# Redesigning a nanobody against cobalt-precorrin 5A hydrolase

The target, cobalt-precorrin 5A hydrolase from Azospirillaceae (possibly one domain of it): MVGRPLIAGIGCRRGTSLAALSSALNDALANADRTRVDLTALASWTGKGDEPGLLALAEGWGLPLHLLDSDALTAQPVSQPSAAVTTLTGLPSVAEAAARATAGPNARPLLPRHVVGGVVVALVEGT

The starting binder, a 115-residue nanobody: EVQLVESGGGLVQTGDSLRLSCAASGSSSPFDYMAWFRQAPGKQRELVARVSLSGSTLYADFAKVRFTISRDTAKQTVYLQMSSLRPEDTAVYYCAVILSIYRYWGQGTQVTVSS

Structure prediction before any mutation:
């Protein structure tokens, strides 16, 4: 039996702590009426591939971390692009784009943008 | 299609040990995570333990001392060694695996611990 995949896309600044990431992710899940057990993967930008907090989050929550390059992210139709994020990264929305790219076509956004403590979380359901 | 078959459950007495096994089929790729969950009557399903492809483990607080998870990647099989069983460990135990973005569940195996 397989449930629908639930992907959390994460956008964060360099040096963001595991505690801040965990808090934001828990808060996003609660806002979407989901629990930690519902998550099946994390997603972010390849530029965050060495962030200790993000790596620790993936390990501690037991979730694969999918890192998407700039081409994969810019191809995604996002709900709430951010001019500030686009200027800094060249990408319209890292969290939502990473979640959508990972979830695949026909993904359903449950929570396209949720911000807590400087951490951006997007929750996207695949098919 | 990924399929999971749990075995090793049953009726045991307080203090007994029991070894659960879960054989996964339907994927040539190794699973990113393999895990055991449990669900007692009237309660939510909760994690017991999980193991990554690299061998990294995580245990729920109630399981840290008494249970050991391990996997045999060549056999696509995950094990849960349970020791010093108590009546509160009575539950249906579920095998779960993650491949890429998908989680797959077994049908569960009953563990009943009598006093």
């Amino acid at each position: 039996m397989v449930g629908r995949p639930l992907i959390a896309g994460i956008g964060c600044r360099r040096g963001t702590s595991l505690a801040a990431l965990s808090s934001a992710l828990n808060d996003a899940l609660a806002n979407a009426d989901r629990t930690r057990v519902d998550l099946t993967a994390l997603a972010s930008w390849t530029g965050k591939g060495d962030e200790p907090g993000l790596l620790a989050l993936a390990e501690g929550w037991g979730l694969p971390l999918h890192l998407l390059d700039s081409d994969a992210l810019t191809a995604q139709p996002v709900s709430q692009p951010s001019a500030a994020v686009t200027t800094l990264t060249g990408l319209p929305s890292v969290a939502e784009a990473a979640a959508r790219a990972t979830a695949g076509p026909n993904a359903r956004p449950l929570l396209p943008r949720h911000v807590v403590g400087g951490v951006v979380v997007a929750l996207v359901e695949g098919t | 299609e990924v399929q999971l078959v749990e075995s090793g459950g049953g009726l045991v007495q307080t203090g007994d040990s029991l070894r659960l096994s879960c054989a996964a089929s339907g994927s040539s790729s190794p699973f990113d995570y393999m895990a055991w969950f449990r669900q007692a009557p009237g309660k939510q399903r909760e994690l017991v333990a999980r193991v990554s492809l690299s061998g990294s483990t995580l245990y729920a607080d109630f399981a840290k001392v008494r249970f050991t998870i391990s996997r045999d990647t060549a056999k696509q099989t995950v094990y849960l060694q349970m020791s010093s069983l108590r009546p509160e460990d009575t539950a249906v135990y579920y095998c779960a695996v993650i491949l890429s973005i998908y989680r797959y569940w077994g049908q569960g195996t009953q563990v009943t611990v009598s006093s």

The site combines nonpolar target side chains (Val2, Pro5, Ile7, Ala41, Ala103), accessible backbone from Val37 to Thr40, and a stretch from Glu59 to His66. Numbering runs sequentially along each chain, without an antibody scheme. All structures and binding outcomes here come from computation, not experiment.

Each round makes two replacements in the template, the best binder so far.

## Round 1: p.Ser100Ile and p.Tyr104Gly

In the binder's CDR3 loop, Ser100 grazes target Thr40, Ala41, Pro64 and His66, while Tyr104 rests on target Val2. True or false: isoleucine and glycine here weaken predicted binding.

Prediction: True, by a wide margin.

No reliable pose emerges. Isoleucine may crowd a tight spot, and glycine may loosen the loop.

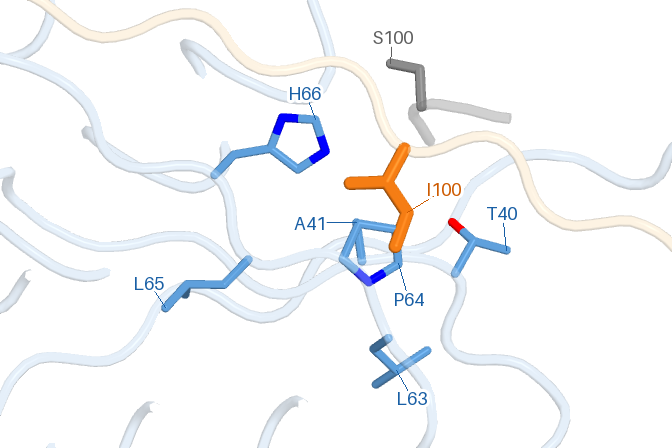
Binder p.Ser100Ile, laid onto the template's pose, with the old side chain gray, the new one orange, and target residues including Thr40, Pro64 and His66 blue. Here and below, any dashes link polar atoms that lie close in one sampled model; the description keeps to bonds found in a majority of the models.

## Round 2: p.Ser56Asn and p.Ile98Val

Ser56 in CDR2 hydrogen-bonds to target Glu59, and Ile98 in CDR3 leans on target Pro64. If you try asparagine and valine, what do you anticipate?

Prediction: A steep decline in binding.

The variant cannot be placed confidently. Asparagine's longer reach could spoil the hydrogen bond, while the shorter valine could leave a gap.

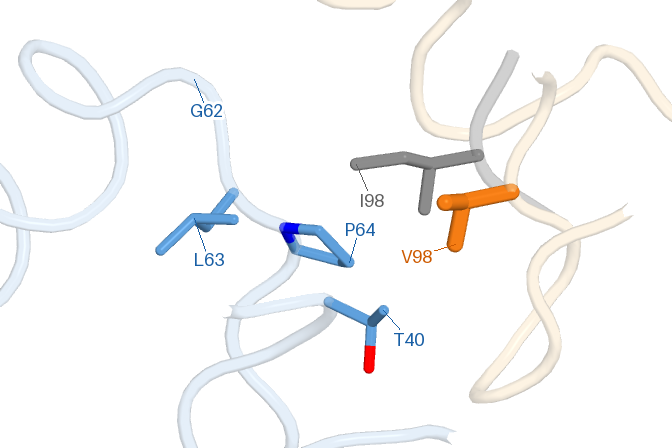
Binder p.Ile98Val beside target Thr40, Gly62, Leu63 and Pro64.

## Round 3: p.Leu58Ser and p.Tyr102Val

Leu58 in CDR2 brushes target Gly60. Tyr102 in CDR3 lies against target Val2 and Pro5 and hydrogen-bonds to the Thr127 backbone. Do these replacements render the modelled binder less effective?

Prediction: Yes, far less effective.

The new contacts are uncertain. Valine lacks tyrosine's ring and hydroxyl, a plausible cost, though Ser58 may contribute.

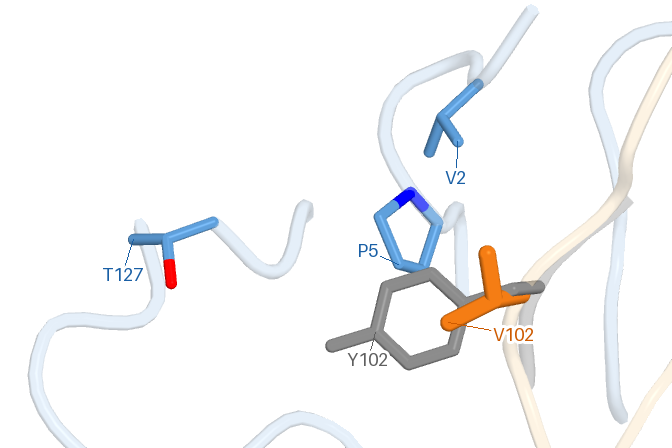
Binder p.Tyr102Val with target Val2, Pro5 and Thr127.

## Round 4: p.Arg103Asp and p.Tyr104Asp

In CDR3, Arg103 hydrogen-bonds to the backbone of target Val37 and Leu39, and Tyr104 touches target Val2. What consequence do two aspartates have?

Prediction: Binding becomes much weaker.

There is no dependable pose. Arginine can donate hydrogen bonds to backbone carbonyls and charged aspartate cannot, so those links are probably lost.

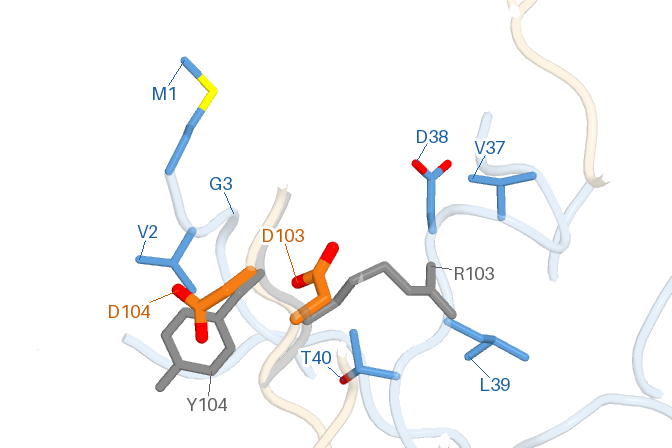
Binder p.Arg103Asp and p.Tyr104Asp, overlaid on the template's pose near target Val2, Val37 and Leu39.

## Round 5: p.Tyr33Trp and p.Leu58Met

Tyr33 in CDR1 covers target Gly62, Leu63 and Pro64, while Leu58 in CDR2 skims target Gly60. Claim: this variant is predicted to bind better than the template. Agree or disagree?

Prediction: Disagree; it binds worse.

Its placement is unresolved. Tryptophan may be too bulky for this target loop, but methionine's effect cannot be separated out.

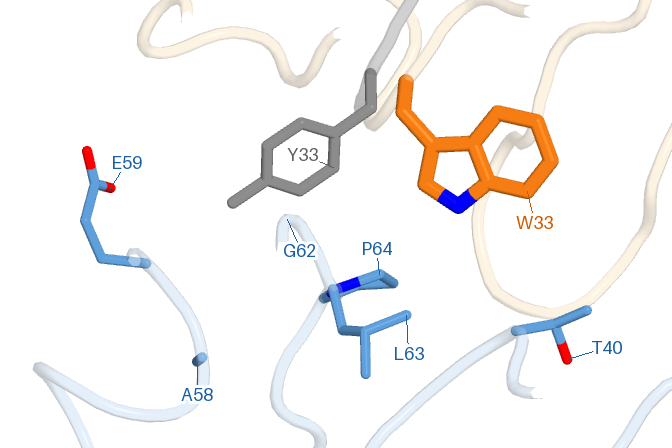
Binder p.Tyr33Trp facing target Gly62, Leu63 and Pro64.

## Round 6: p.Arg103Thr and p.Tyr104Met

Binder Arg103 holds the target backbone at Val37 and Leu39, and Tyr104 meets target Val2. True or false: threonine and methionine make the computed binding weaker.

Prediction: True, much weaker.

No trustworthy complex results. Threonine can donate a hydrogen bond but probably falls short of the backbone that arginine reaches.

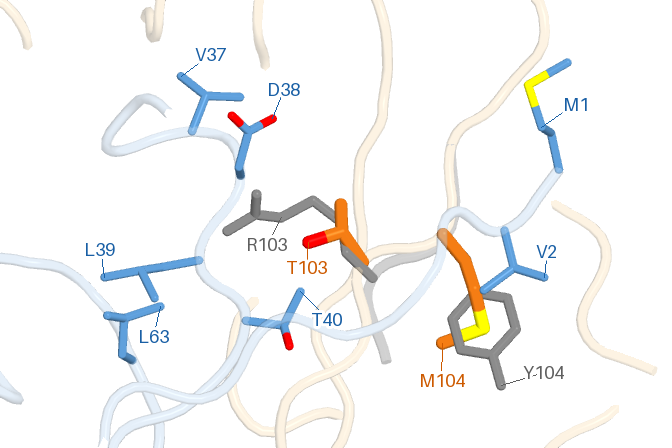
Binder p.Arg103Thr and p.Tyr104Met, superimposed on the template's pose near target Val2, Val37 and Leu39.

## Round 7: p.Ile101Leu and p.Tyr104Val

Ile101 in CDR3 nestles among target Pro5, Ile7, Ala41, His66 and Ala103, its backbone hydrogen-bonded to Thr40. Binder Tyr104 contacts target Val2. What would you expect from leucine and valine?

Prediction: A large drop in binding.

The pose is uncertain. Leucine matches isoleucine in size but branches differently, so the pocket may be selective for shape, although Val104 could also be responsible.

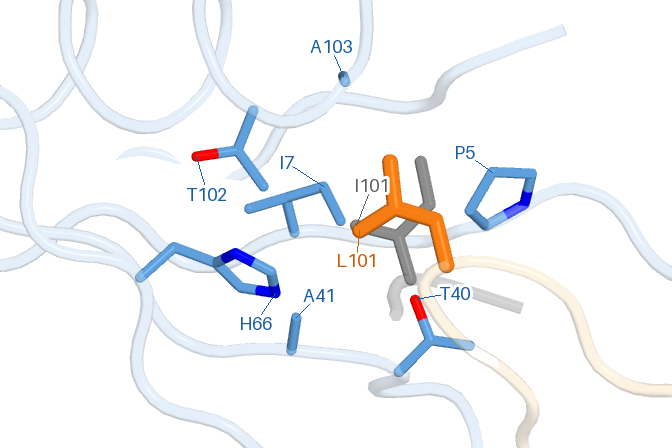
Binder p.Ile101Leu among target Pro5, Ile7, Ala41, His66 and Ala103.

## Round 8: p.Tyr33Asp and p.Arg50Gln

Binder Tyr33 spans target Gly62 to Pro64, and Arg50 in CDR2 also presses on Gly62. Do aspartate and glutamine make the modelled binder less effective?

Prediction: No, more effective. This variant becomes the template.

Asp33 only grazes the loop, Gln50 keeps the Gly62 contact, and binder Arg103 gains a backbone-to-backbone hydrogen bond with target Gly3. Smaller side chains may let the nanobody settle more comfortably, though neither replacement can be credited alone.

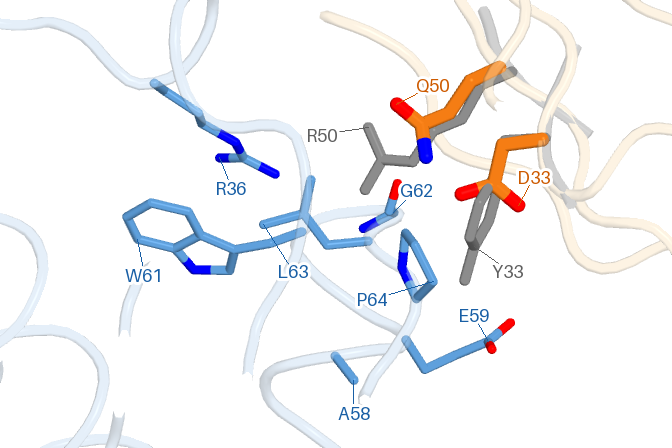
Binder p.Tyr33Asp and p.Arg50Gln near target Gly62, Leu63 and Pro64.

## Round 9: p.Ile101Ser and p.Tyr102Leu

Binder Ile101 now contacts target Pro5, Ile7, His66 and Ala103 and still bonds to Thr40. Its neighbour Tyr102 covers target Val2 and Pro5. What do serine and leucine do to binding?

Prediction: It weakens sharply.

No convincing pose appears. A small, polar serine would likely leave the nonpolar pocket underfilled.

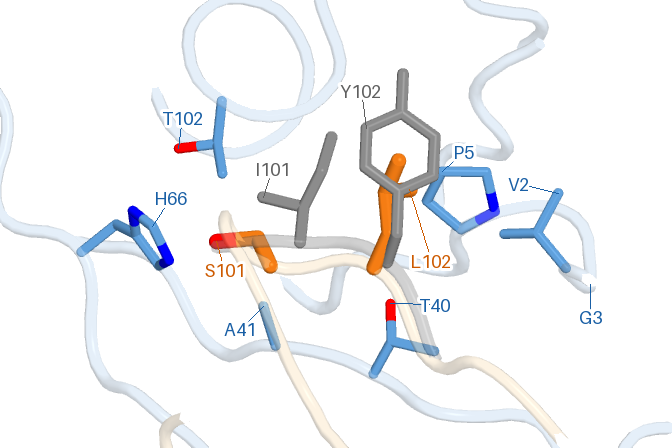
Binder p.Ile101Ser and p.Tyr102Leu, laid onto the template's pose near target Val2, Pro5 and His66.

## Round 10: p.Arg103Lys and p.Tyr104Asp

Binder Arg103 hydrogen-bonds to the target backbone at Gly3 and Leu39, and Tyr104 sits against target Val2. Claim: lysine and aspartate improve predicted binding. Agree or disagree?

Prediction: Disagree; it is far worse.

The contacts cannot be read reliably. Lysine keeps the charge but lacks arginine's flat array of donors, which may matter, as may the acid next door.

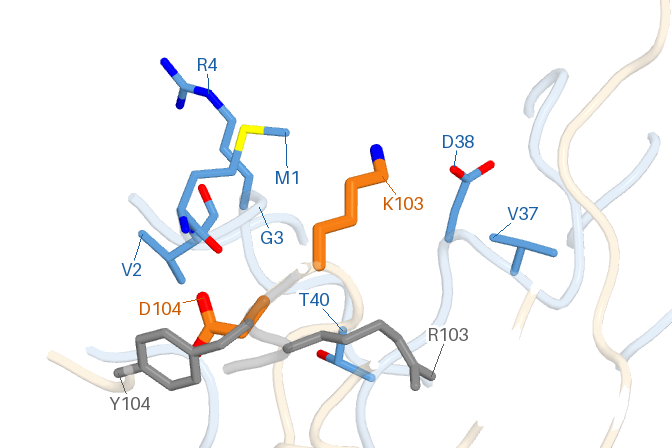
Binder p.Arg103Lys and p.Tyr104Asp, overlaid on the template's pose near target Val2, Gly3 and Val37.

## Round 11: p.Asp33His and p.Ser54Gly

Binder Asp33 lightly touches target Gly62 to Pro64, while Ser54 in CDR2 has no consistent partner. True or false: histidine and glycine weaken modelled binding.

Prediction: False, it strengthens. Both replacements enter the template.

His33 packs against target Gly62 and Pro64, and Gly54 makes no steady contact. Binder Ser56 loses its bond to target Glu59, and Ile101 its contact with target His66. Restored packing at position 33, or glycine's backbone freedom, may outweigh those losses.

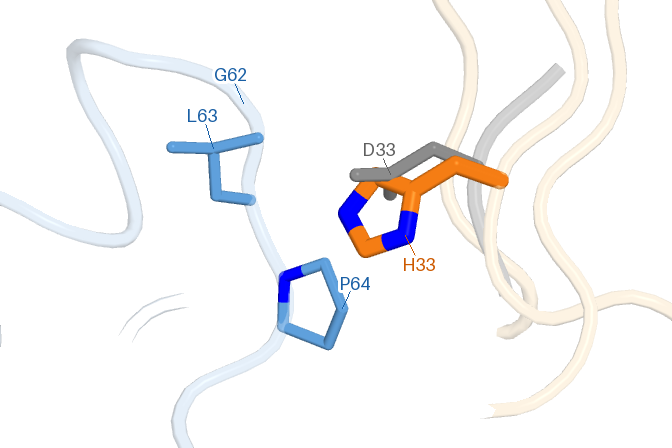
Binder p.Asp33His beside target Gly62, Leu63 and Pro64.

## Round 12: p.Gln50Arg and p.Gly54Ser

Binder Gln50 now touches target Gly62 and hydrogen-bonds to its backbone, while Gly54 has no lasting contact. If you restore both starting residues, what do you anticipate?

Prediction: A severe decline in binding.

The binder finds no clear position. Arginine may fit poorly where glutamine bonds, or serine may restrict CDR2. Evidently His33 alone is not enough.

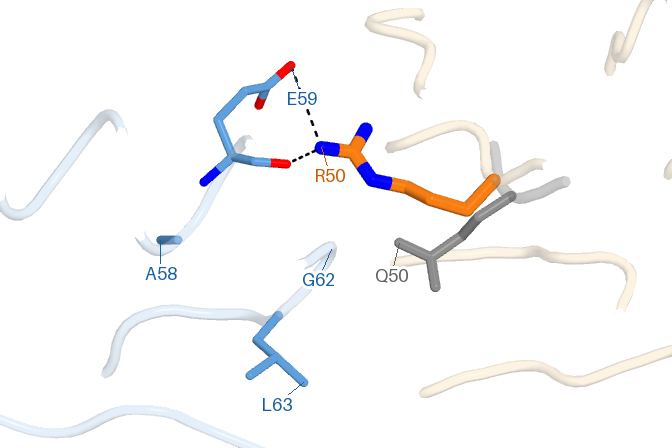
Binder p.Gln50Arg with target Ala58, Glu59, Gly62 and Leu63.

## Round 13: p.Ile101Pro and p.Tyr102Ser

Binder Ile101 sits among target Pro5, Ile7, Thr102 and Ala103, its backbone bonded to Thr40. Binder Tyr102 engages target Val2, Pro5 and the Thr127 backbone. Do proline and serine leave the modelled binder less effective?

Prediction: Yes, drastically so.

The pose is undetermined. Proline has no backbone NH and could disrupt the Thr40 bond, while serine offers little packing surface.

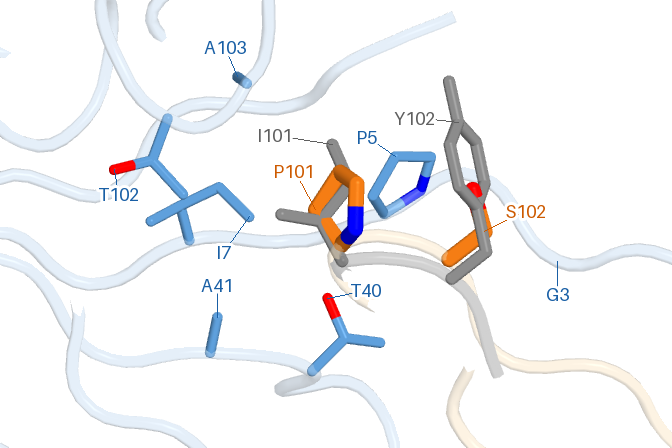
Binder p.Ile101Pro and p.Tyr102Ser near target Pro5, Ile7 and Thr40.

## Round 14: p.Tyr102Asp and p.Tyr104Gly

Both CDR3 tyrosines touch target Val2, and Tyr102 also reaches target Pro5 and Thr127. What is the consequence of replacing both rings?

Prediction: Binding becomes far weaker.

No arrangement is modelled with confidence. Aspartate probably suits the nonpolar surface of Pro5 poorly, and glycine may make CDR3 too mobile.

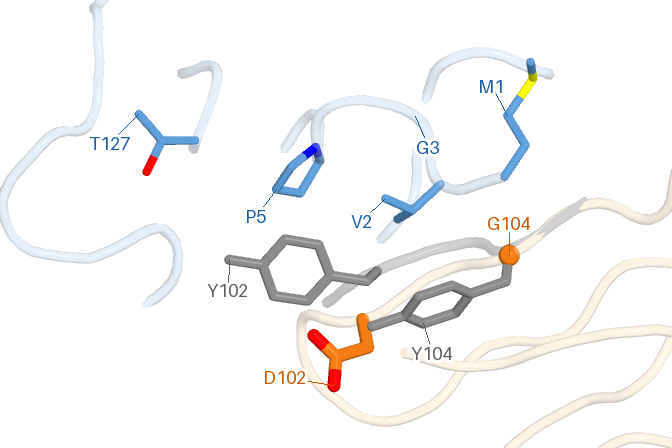
Binder p.Tyr102Asp and p.Tyr104Gly, superimposed on the template's pose near target Val2, Pro5 and Thr127.

## Round 15: p.Gln50Pro and p.Tyr104Asn

Binder Gln50 bonds to the backbone of target Gly62, and Tyr104 leans on target Val2. Claim: proline and asparagine give better computed binding. Agree or disagree?

Prediction: Disagree; it is much worse.

The interface is too uncertain to inspect. Proline cannot supply glutamine's hydrogen bond and may distort the strand leading into CDR2.

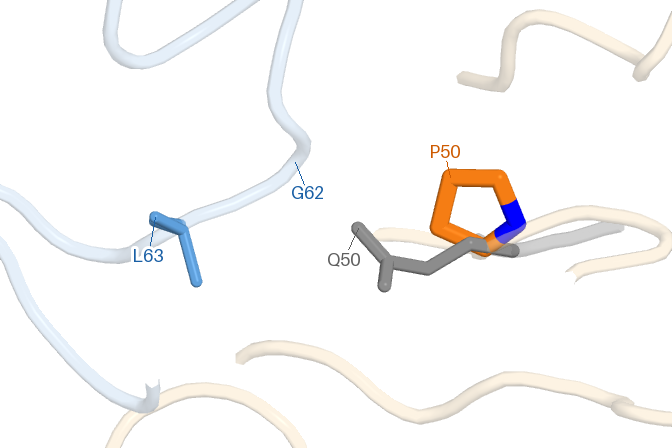
Binder p.Gln50Pro, laid onto the template's pose beside target Gly62 and Leu63.

## Round 16: p.His33Gln and p.Tyr104Ile

Binder His33 rests on target Gly62 and Pro64, and Tyr104 on target Val2. True or false: glutamine and isoleucine weaken predicted binding.

Prediction: False, it becomes far stronger. This is the new template.

The pose shifts. Gln33 packs against target Gly62 and hydrogen-bonds to its backbone, while Ile104 has no steady partner. Binder Asp32 gains contacts with target Leu63 and Pro64, and framework Leu47 with target Val37. Meanwhile, binder Gln50 lets go of target Gly62, and Tyr102 of target Val2.

Glutamine's amide may favor this new seating, though isoleucine could help indirectly by reshaping CDR3. Tyr104 is dispensable here, hinting that earlier losses involving it owe much to the accompanying replacements.

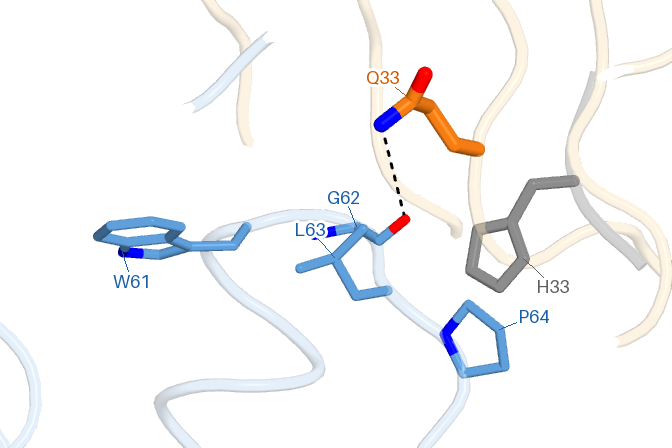
Binder p.His33Gln with target Trp61, Gly62, Leu63 and Pro64.

## Round 17: p.Ser52Thr and p.Leu53Val

In CDR2, Ser52 lies against target Glu59, hydrogen-bonding to its side chain and backbone, and Leu53 just brushes it. What would you expect from threonine and valine?

Prediction: A decline in binding, so the template stays.

Thr52 touches target Gly62 instead, and Val53 has no stable contact. Binder Gly54 loses its backbone bond to Glu59, while Asp32 and Gln33 lose packing on target Leu63 and Gly62, respectively. Binder Ser56, Tyr102 and Arg103 regain links to target Glu59, Val2 and Gly3, apparently without compensating. Branching close to the backbone may disturb the turn that grips Glu59.

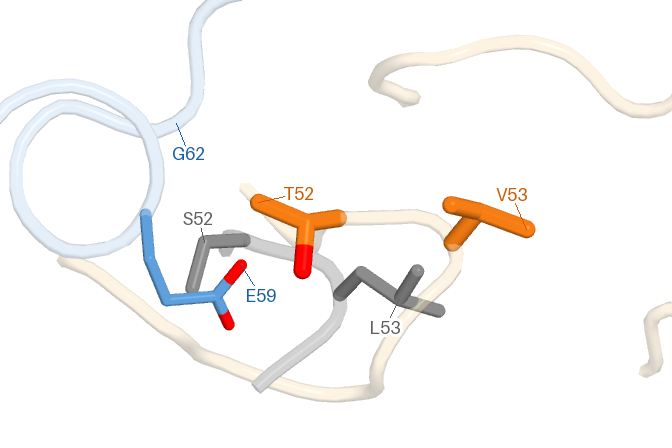
Binder p.Ser52Thr and p.Leu53Val near target Glu59 and Gly62.

## The final design

The best design comes from round 16 and is predicted to bind far better than the start. It carries p.Tyr33Gln, p.Arg50Gln, p.Ser54Gly and p.Tyr104Ile.

Its sequence: EVQLVESGGGLVQTGDSLRLSCAASGSSSPFDQMAWFRQAPGKQRELVAQVSLGGSTLYADFAKVRFTISRDTAKQTVYLQMSSLRPEDTAVYYCAVILSIYRIWGQGTQVTVSS

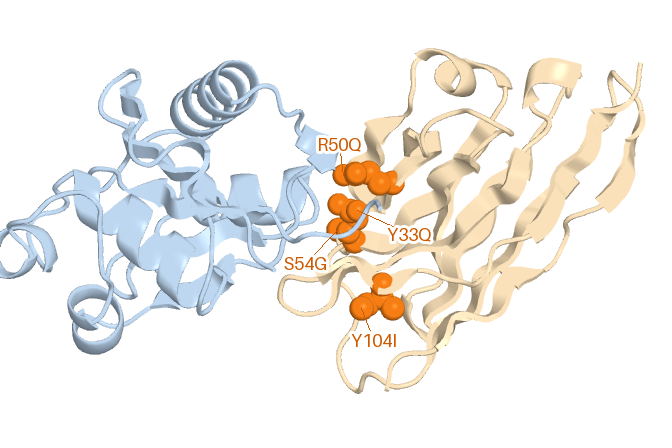
The final complex, with the target pale blue, the binder pale orange, and side chains that differ from the start as orange spheres.

## What this target wants

The predictions favor a preserved CDR3 core: Ile101 filling the nonpolar pocket around target Pro5, Ile7 and Ala103, aromatic Tyr102 against Pro5, and Arg103 reaching the target backbone at Val37 and Leu39. Binder Ile98 adds nonpolar packing on target Thr40 and Pro64, and framework Phe37 and Leu47 cover target Val37.

Along target Glu59 to Gly62, they favor hydrogen-bonding partners of modest size. Binder Gln33 and Gln50 bond to the backbone of target Gly62 and Trp61, respectively, while the small Ser52 and Gly54 hold target Glu59. Binder position 104 needs no aromatic ring in this setting.

They disfavor variants that alter binder positions 101 to 103, even conservatively, shorten Ile98, enlarge Ser100, put tryptophan at 33, swap Gln50 for arginine or proline, or add branching near the backbone at 52 and 53. Because the replacements come in pairs, each single-position preference remains an inference.